The target was the TrpR-like protein YerC/YecD.

Target sequence: MTIDTKISHTDSDALAEALLGMESIEEVKAFLDDLCTPSELRAFAERFKVARLLDEGQLSYREISERTGASTTTVTRVARFLREMPHQGYRRVLDKMKTEKK

Starting nanobody binder, numbered sequentially: QVQLVESGGGLVQAGGSLRLSCAASGFTSTNYVMYWYRQAPGKEREWVAAISSRDGATRYADSVKGRFTISRDNAKNTVYLQMNSLKPEDTAVYYCNVWDLEDPDDPKDYWGQGTQVTVSA

Computed backbone of the complex, before any changes:
Amino acid sequence: MTIDTKISHTDSDALAEALLGMESIEEVKAFLDDLCTPSELRAFAERFKVARLLDEGQLSYREISERTGASTTTVTRVARFLREMPHQGYRRVLDKMKTEKK
Amino acid sequence: QVQLVESGGGLVQAGGSLRLSCAASGFTSTNYVMYWYRQAPGKEREWVAAISSRDGATRYADSVKGRFTISRDNAKNTVYLQMNSLKPEDTAVYYCNVWDLEDPDDPKDYWGQGTQVTVSA
């Protein structure tokens, strides 16, 4: 038997597969609570709230910054992820949430 | 000192092709996105294409899909834009841009000086 000791990109795939296998909000929250420090989770939630507010399109970047506590630099970075990142991760999640609510 | 140098612009007839290059130097990041943007006279700068350093994923603006191809030479830190089936509407100054994401709390944004592309009818 040969043991593979080489670290590979499959570590991030394993994390993604774990998240994909969750069946309830409660399971996801429990996993995130164990996986993240409180500060990490707060930063993730902040960026996602910024993305949601940008997608609604009713607030300026300054207004979003004031409402979320995120810097205007952070708001600008999230906006660029929404529009110009190759993978479109925020866009895909936000579009799914809108479709599922209809 | 990060420097981005574009080349390959010029005058071409409609239906023709050009290949733009952007050479990056002084750049050590392993997590970044390279972009092409363009700005026509009297218009705002617009995004054209992107390629990720991590997995080579690409994305294109709707106006250029199927005509333009972005690619990267990993060994040289050089990105290319192959522009086929050019139209007069593609006339613009084309800018190379790197968005360096190595430090997610402090991303760096670097721009080239641009190269002119003119497409005649």

All structures and binding changes were computed rather than measured.

The first mutant carried W99→L + K108→P in the binder's CDR3. W99 had rested against target R77, R80, F81 and M85, while K108 had no steady contact. With this pair, the binder was expected to bind less tightly. No reliable pose emerged. Losing tryptophan's broad ring was a plausible cause, although the proline could also have distorted the loop.

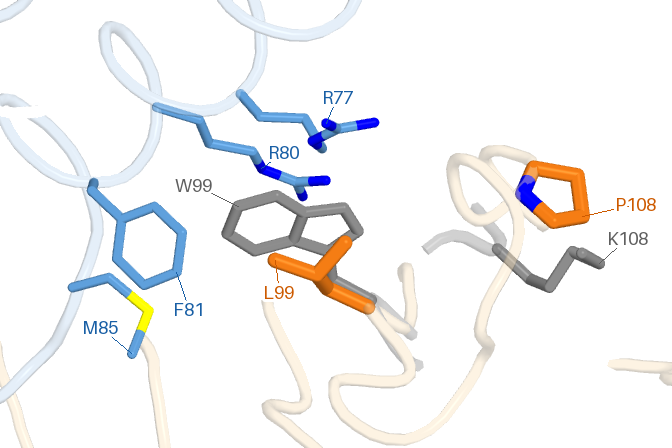
W99→L + K108→P, laid onto the earlier pose near target R77, R80, F81 and M85, with old side chains gray, new ones orange and target residues blue. These views use one predicted model apiece and draw its polar contacts as dashes; only those that persist from model to model count as bonds in the text.

R59→V + W99→I combined another replacement of that tryptophan with a CDR2 mutation. Binder R59 had hydrogen-bonded to target Q88 and the R83 backbone, and lain against P86 and Q88. Predicted affinity turned out lower. The pose was again uncertain, and either shortened side chain might have been responsible.

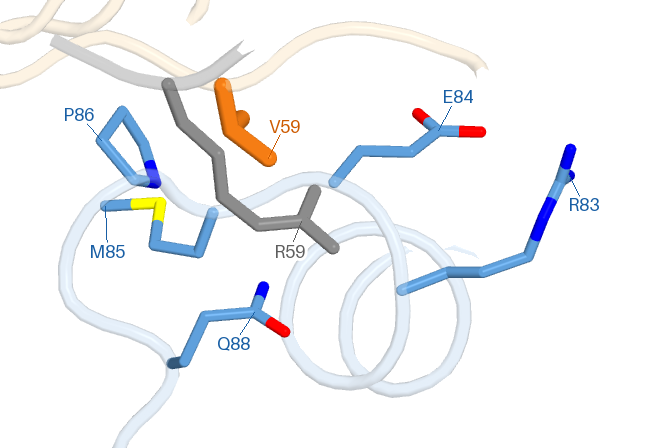
R59→V near target R83, E84, M85, P86 and Q88.

Y35→M + A57→S altered CDR1 and CDR2. Binder Y35 had contacted target R80 and E84, hydrogen-bonding to the latter's backbone, while A57 grazed P86. Modelled affinity stayed about level with the reference, still the starting design. M35 kept only the R80 contact, and S57 brushed P86 and H87, suggesting that the tyrosine's hydrogen bond was dispensable.

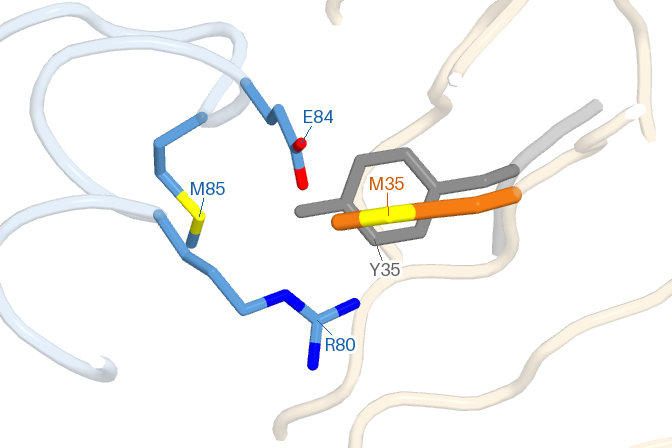
Y35→M near target R80, E84 and M85.

L101→F enlarged a CDR3 residue that had lain against target F81 and M85. The mutant's predicted grip loosened. With no dependable pose, the cause remained unclear, though a rigid aromatic ring may have been too bulky there.

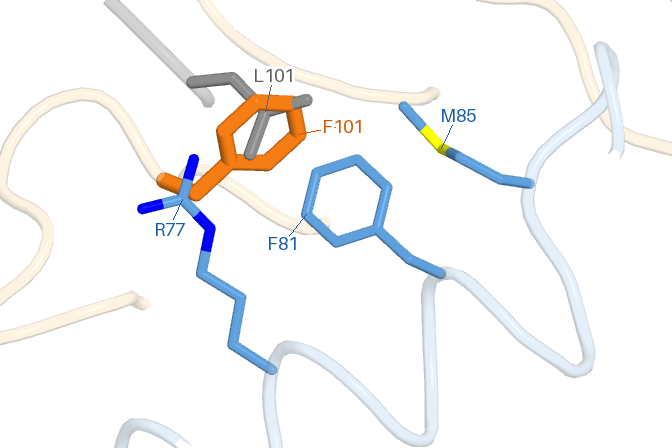
L101→F near target R77, F81 and M85.

R59→L replaced the binder arginine that had bonded to target R83 and Q88. Its computed effect on binding was favorable, and the mutant became the reference. L59 gave up both hydrogen bonds but nestled against target E84, P86 and Q88. Elsewhere, binder E102 gained a salt bridge to target K6, and binder Y37 lost its packing on E84. A nonpolar side chain probably suited the surface around P86 and cost less to strip of water than arginine.

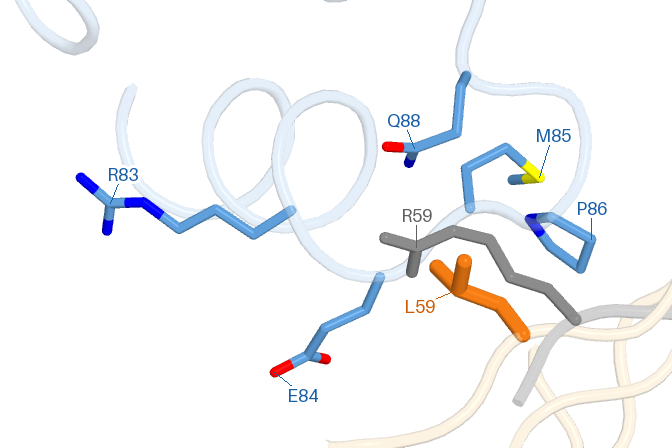
R59→L near target R83, E84, M85, P86 and Q88.

V33→Y enlarged a CDR1 residue that had touched target M85 and P86. The binder was now expected to bind less tightly. Y33 reached only the same two residues, and although binder D55 gained a hydrogen bond to target H87, the salt bridge to K6 disappeared. The ring seemed to add bulk without finding new surface.

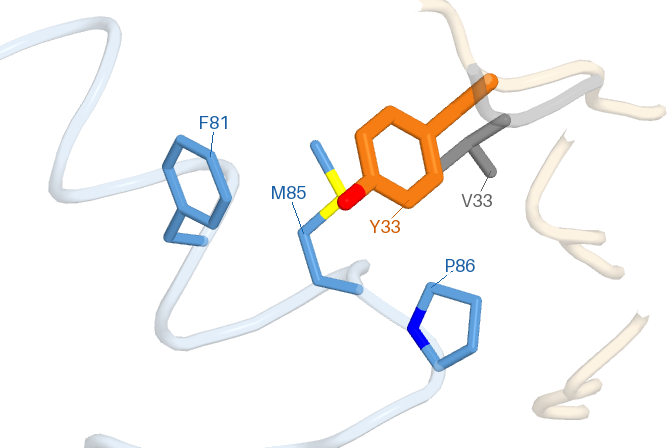
V33→Y near target F81, M85 and P86.

V33→Y + Y35→L paired that mutation with replacement of the nearby tyrosine, which had contacted target R80 and E84. Predicted affinity turned out higher, and both mutations entered the reference. Y33 now reached target F81 as well as M85 and P86, while L35 settled against M85. Binder D55 and A57 engaged target H87, although contacts elsewhere with K6 and R77 were lost. Since Y33 alone had been unfavorable, the smaller residue at 35 had probably made room for its ring.

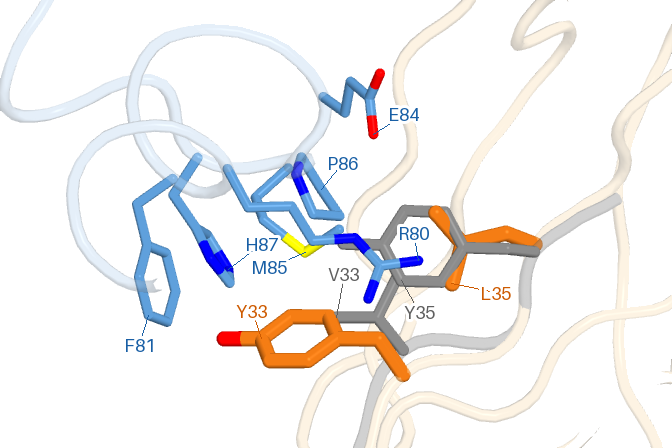
V33→Y + Y35→L near target R80, F81, E84, M85, P86 and H87.

In M34→R + L101→P, the binder's CDR1 methionine had made no steady target contact, and its CDR3 leucine had been touching target F81. Modelled affinity rose sharply, making this mutant the reference. P101 kept the F81 contact and formed a backbone hydrogen bond to target R77. Binder P104 lost its own such bond, while P107 regained contact with R77. Proline may have stiffened CDR3 in a useful shape. R34 made no steady contact either, but an indirect contribution could not be excluded.

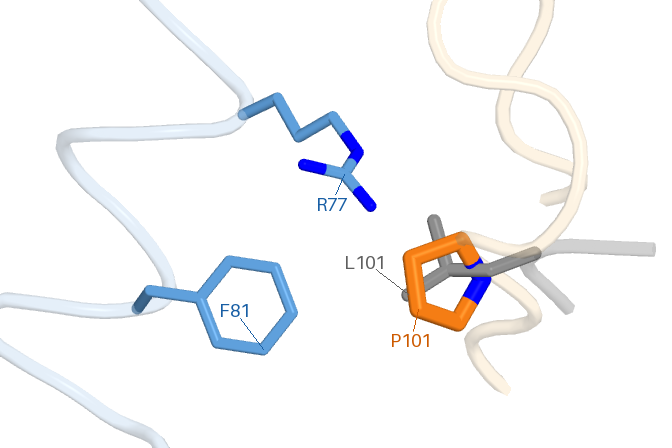
L101→P near target R77 and F81.

S52→N + W99→Y changed a CDR2 serine that had skimmed target P86 and H87, along with the tryptophan spanning R77, R80, F81 and M85. The predicted grip neither tightened nor loosened appreciably, so the reference stood. N52 leaned on H87 and Y99 retained three of those partners, but binder residues 99, 101 and 107 lost contacts with R77. An aromatic ring apparently preserved much of tryptophan's role, though N52 may have offset a loss.

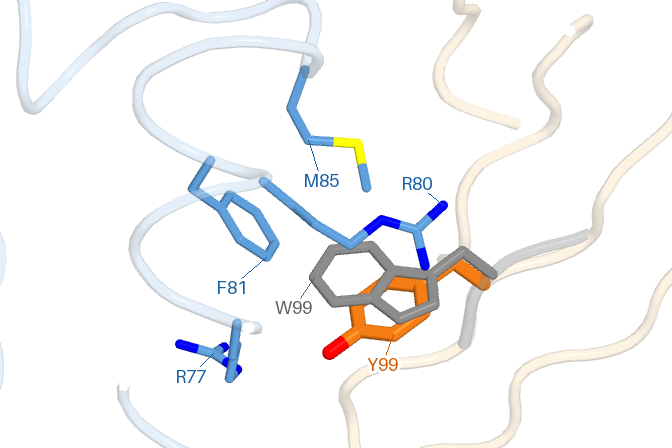
W99→Y near target R77, R80, F81 and M85.

P104→L + D105→Q lay in CDR3, where the proline had rested on target R77 and the aspartate had only grazed T73. The computed effect was essentially null, and neither was kept. L104 touched target R47 and R77, and Q105 hydrogen-bonded to S71 and T74, while binder P107 left R77. The new contacts perhaps merely compensated for that loss and for greater loop flexibility.

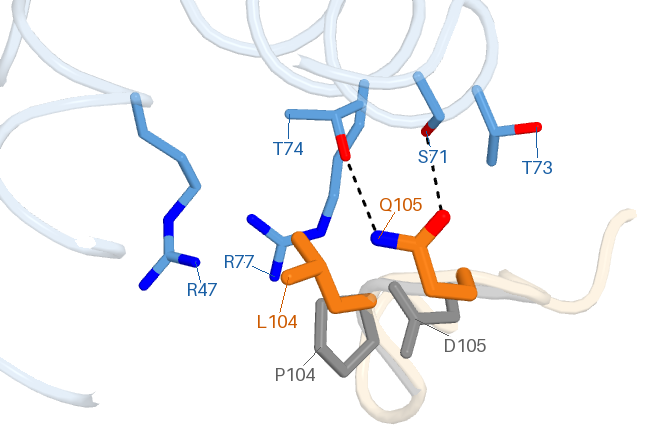
P104→L + D105→Q near target R47, S71, T73, T74 and R77.

Y33→V restored the binder's original residue where tyrosine had covered target F81, M85 and P86. This mutant was expected to bind less tightly than the reference. Valine kept M85 and P86 but fell short of F81, supporting the idea that the ring was useful when it could reach that phenylalanine.

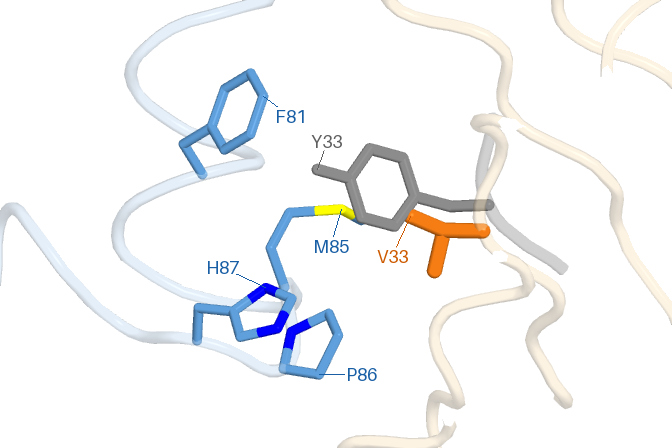
Y33→V near target F81, M85, P86 and H87.

L35→Y + W99→L replaced the binder leucine on target M85 and the tryptophan on R77, R80, F81 and M85. Predicted affinity turned out far lower. Y35 returned to R80 and E84, L99 held only R80 and F81, and binder Y33 lost F81. Crowding between the tyrosines and thinner coverage of M85 were both plausible causes.

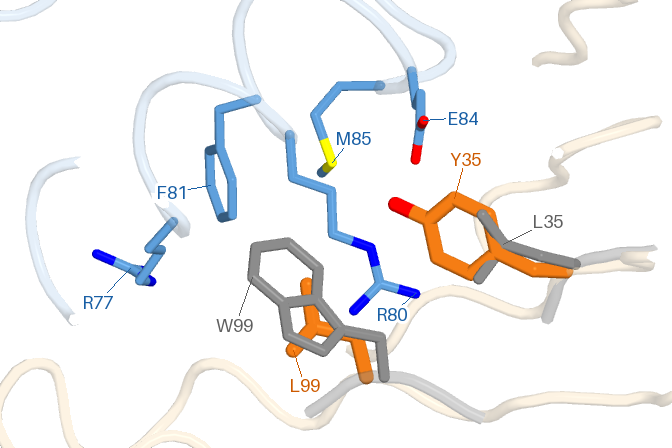
L35→Y + W99→L near target R77, R80, F81, E84 and M85.

D55→E + N97→Q lengthened two polar binder residues by one carbon each. D55 in CDR2 had touched and hydrogen-bonded to target H87, and N97 in CDR3 had bonded to R80. Modelled affinity fell. Both hydrogen bonds survived, but packing on H87 by binder residues 55 and 57 vanished, as did that of Y37 on target E84. The shorter side chains probably allowed a closer fit.

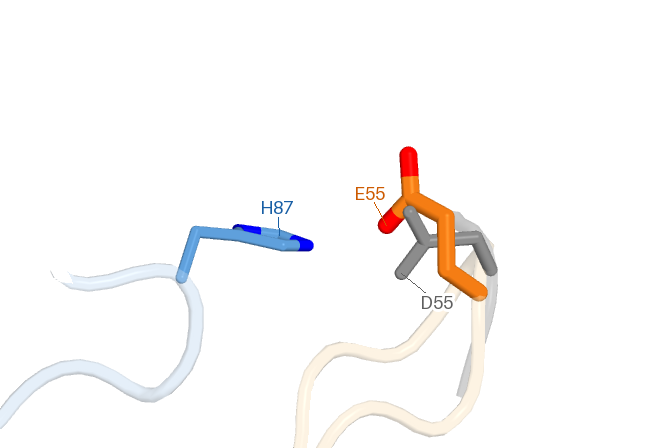
D55→E near target H87.

Y33→G + L35→A trimmed the CDR1 pair that had covered target F81, M85 and P86. The predicted grip loosened greatly. G33 scarcely reached M85, A35 had no steady partner, and binder A57, L59 and P107 also lost contacts. Removing so much side chain presumably left a hollow over the hydrophobic patch.

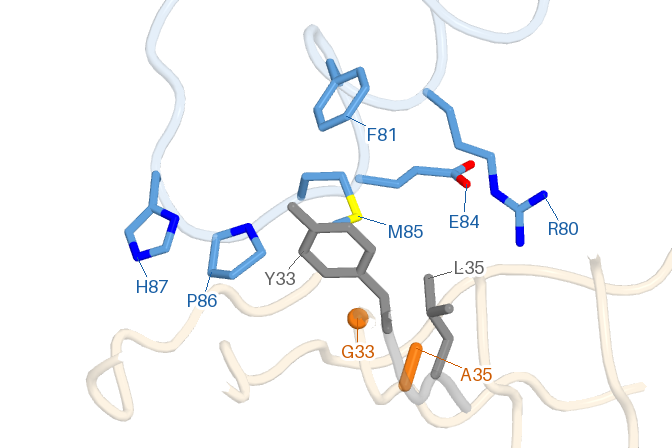
Y33→G + L35→A near target R80, F81, E84, M85, P86 and H87.

Y33→L + D105→E replaced the binder tyrosine on target F81, M85 and P86 and the aspartate at the edge of T73. The computed effect was unfavorable. L33 missed F81, as valine had, and binder D55 lost its packing on target H87. E105 still only grazed T73, making position 33 the likelier cause, though this was not isolated.

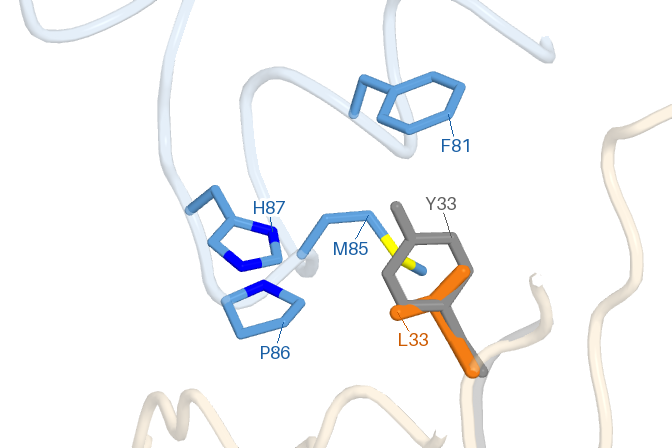
Y33→L near target F81, M85, P86 and H87.

D55→Y put a ring in place of the binder aspartate that had hydrogen-bonded to target H87. The mutant was expected to bind less tightly. Y55 lay against H87 without that bond, and binder A57 lost the histidine, although Y33 and S52 gained contacts with it, including a hydrogen bond from S52. A compact carboxylate seemed to suit H87 better than added bulk.

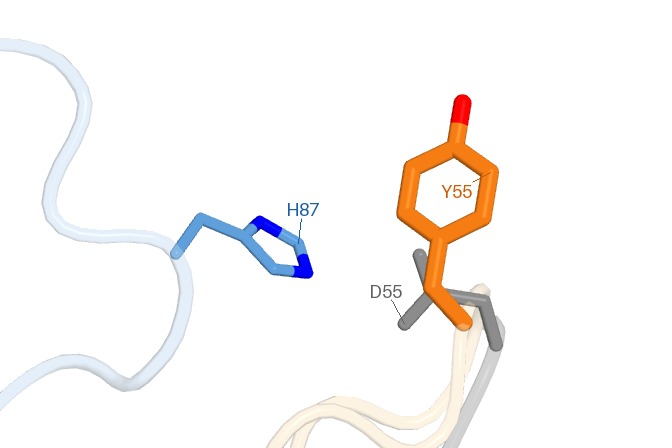
D55→Y near target H87.

The best design therefore carried V33→Y + M34→R + Y35→L + R59→L + L101→P. It had a confidently modelled interface and was predicted to bind far more tightly than the starting nanobody.

Final sequence: QVQLVESGGGLVQAGGSLRLSCAASGFTSTNYYRLWYRQAPGKEREWVAAISSRDGATLYADSVKGRFTISRDNAKNTVYLQMNSLKPEDTAVYYCNVWDPEDPDDPKDYWGQGTQVTVSA

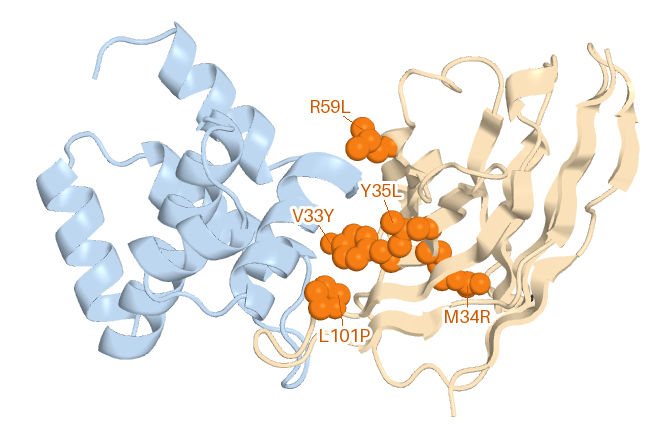
The final complex, with the target pale blue, the binder pale orange and side chains differing from the start as orange spheres.

Overall, the predictions favored close hydrophobic coverage of target F81, M85 and P86, where a helix runs into a loop. On the binder, this meant tyrosine at 33 together with leucine at 35, leucine at 59, and an aromatic ring at 99. Proline at 101, tested only alongside R34, accompanied the large gain and contacted target R77 and F81. Polar partners bordered this patch: binder D55 met target H87, N97 and D109 met R80, and framework Y37 bonded to R80 and E84.

The predictions disfavored small residues at both 33 and 35, tyrosines at both, phenylalanine at 101, tyrosine at 55, and lengthening 55 and 97 together. Every mutant with an aliphatic residue at 99 also fared worse, although each carried a second mutation. Extra contacts from 104 and 105 brought no clear predicted benefit.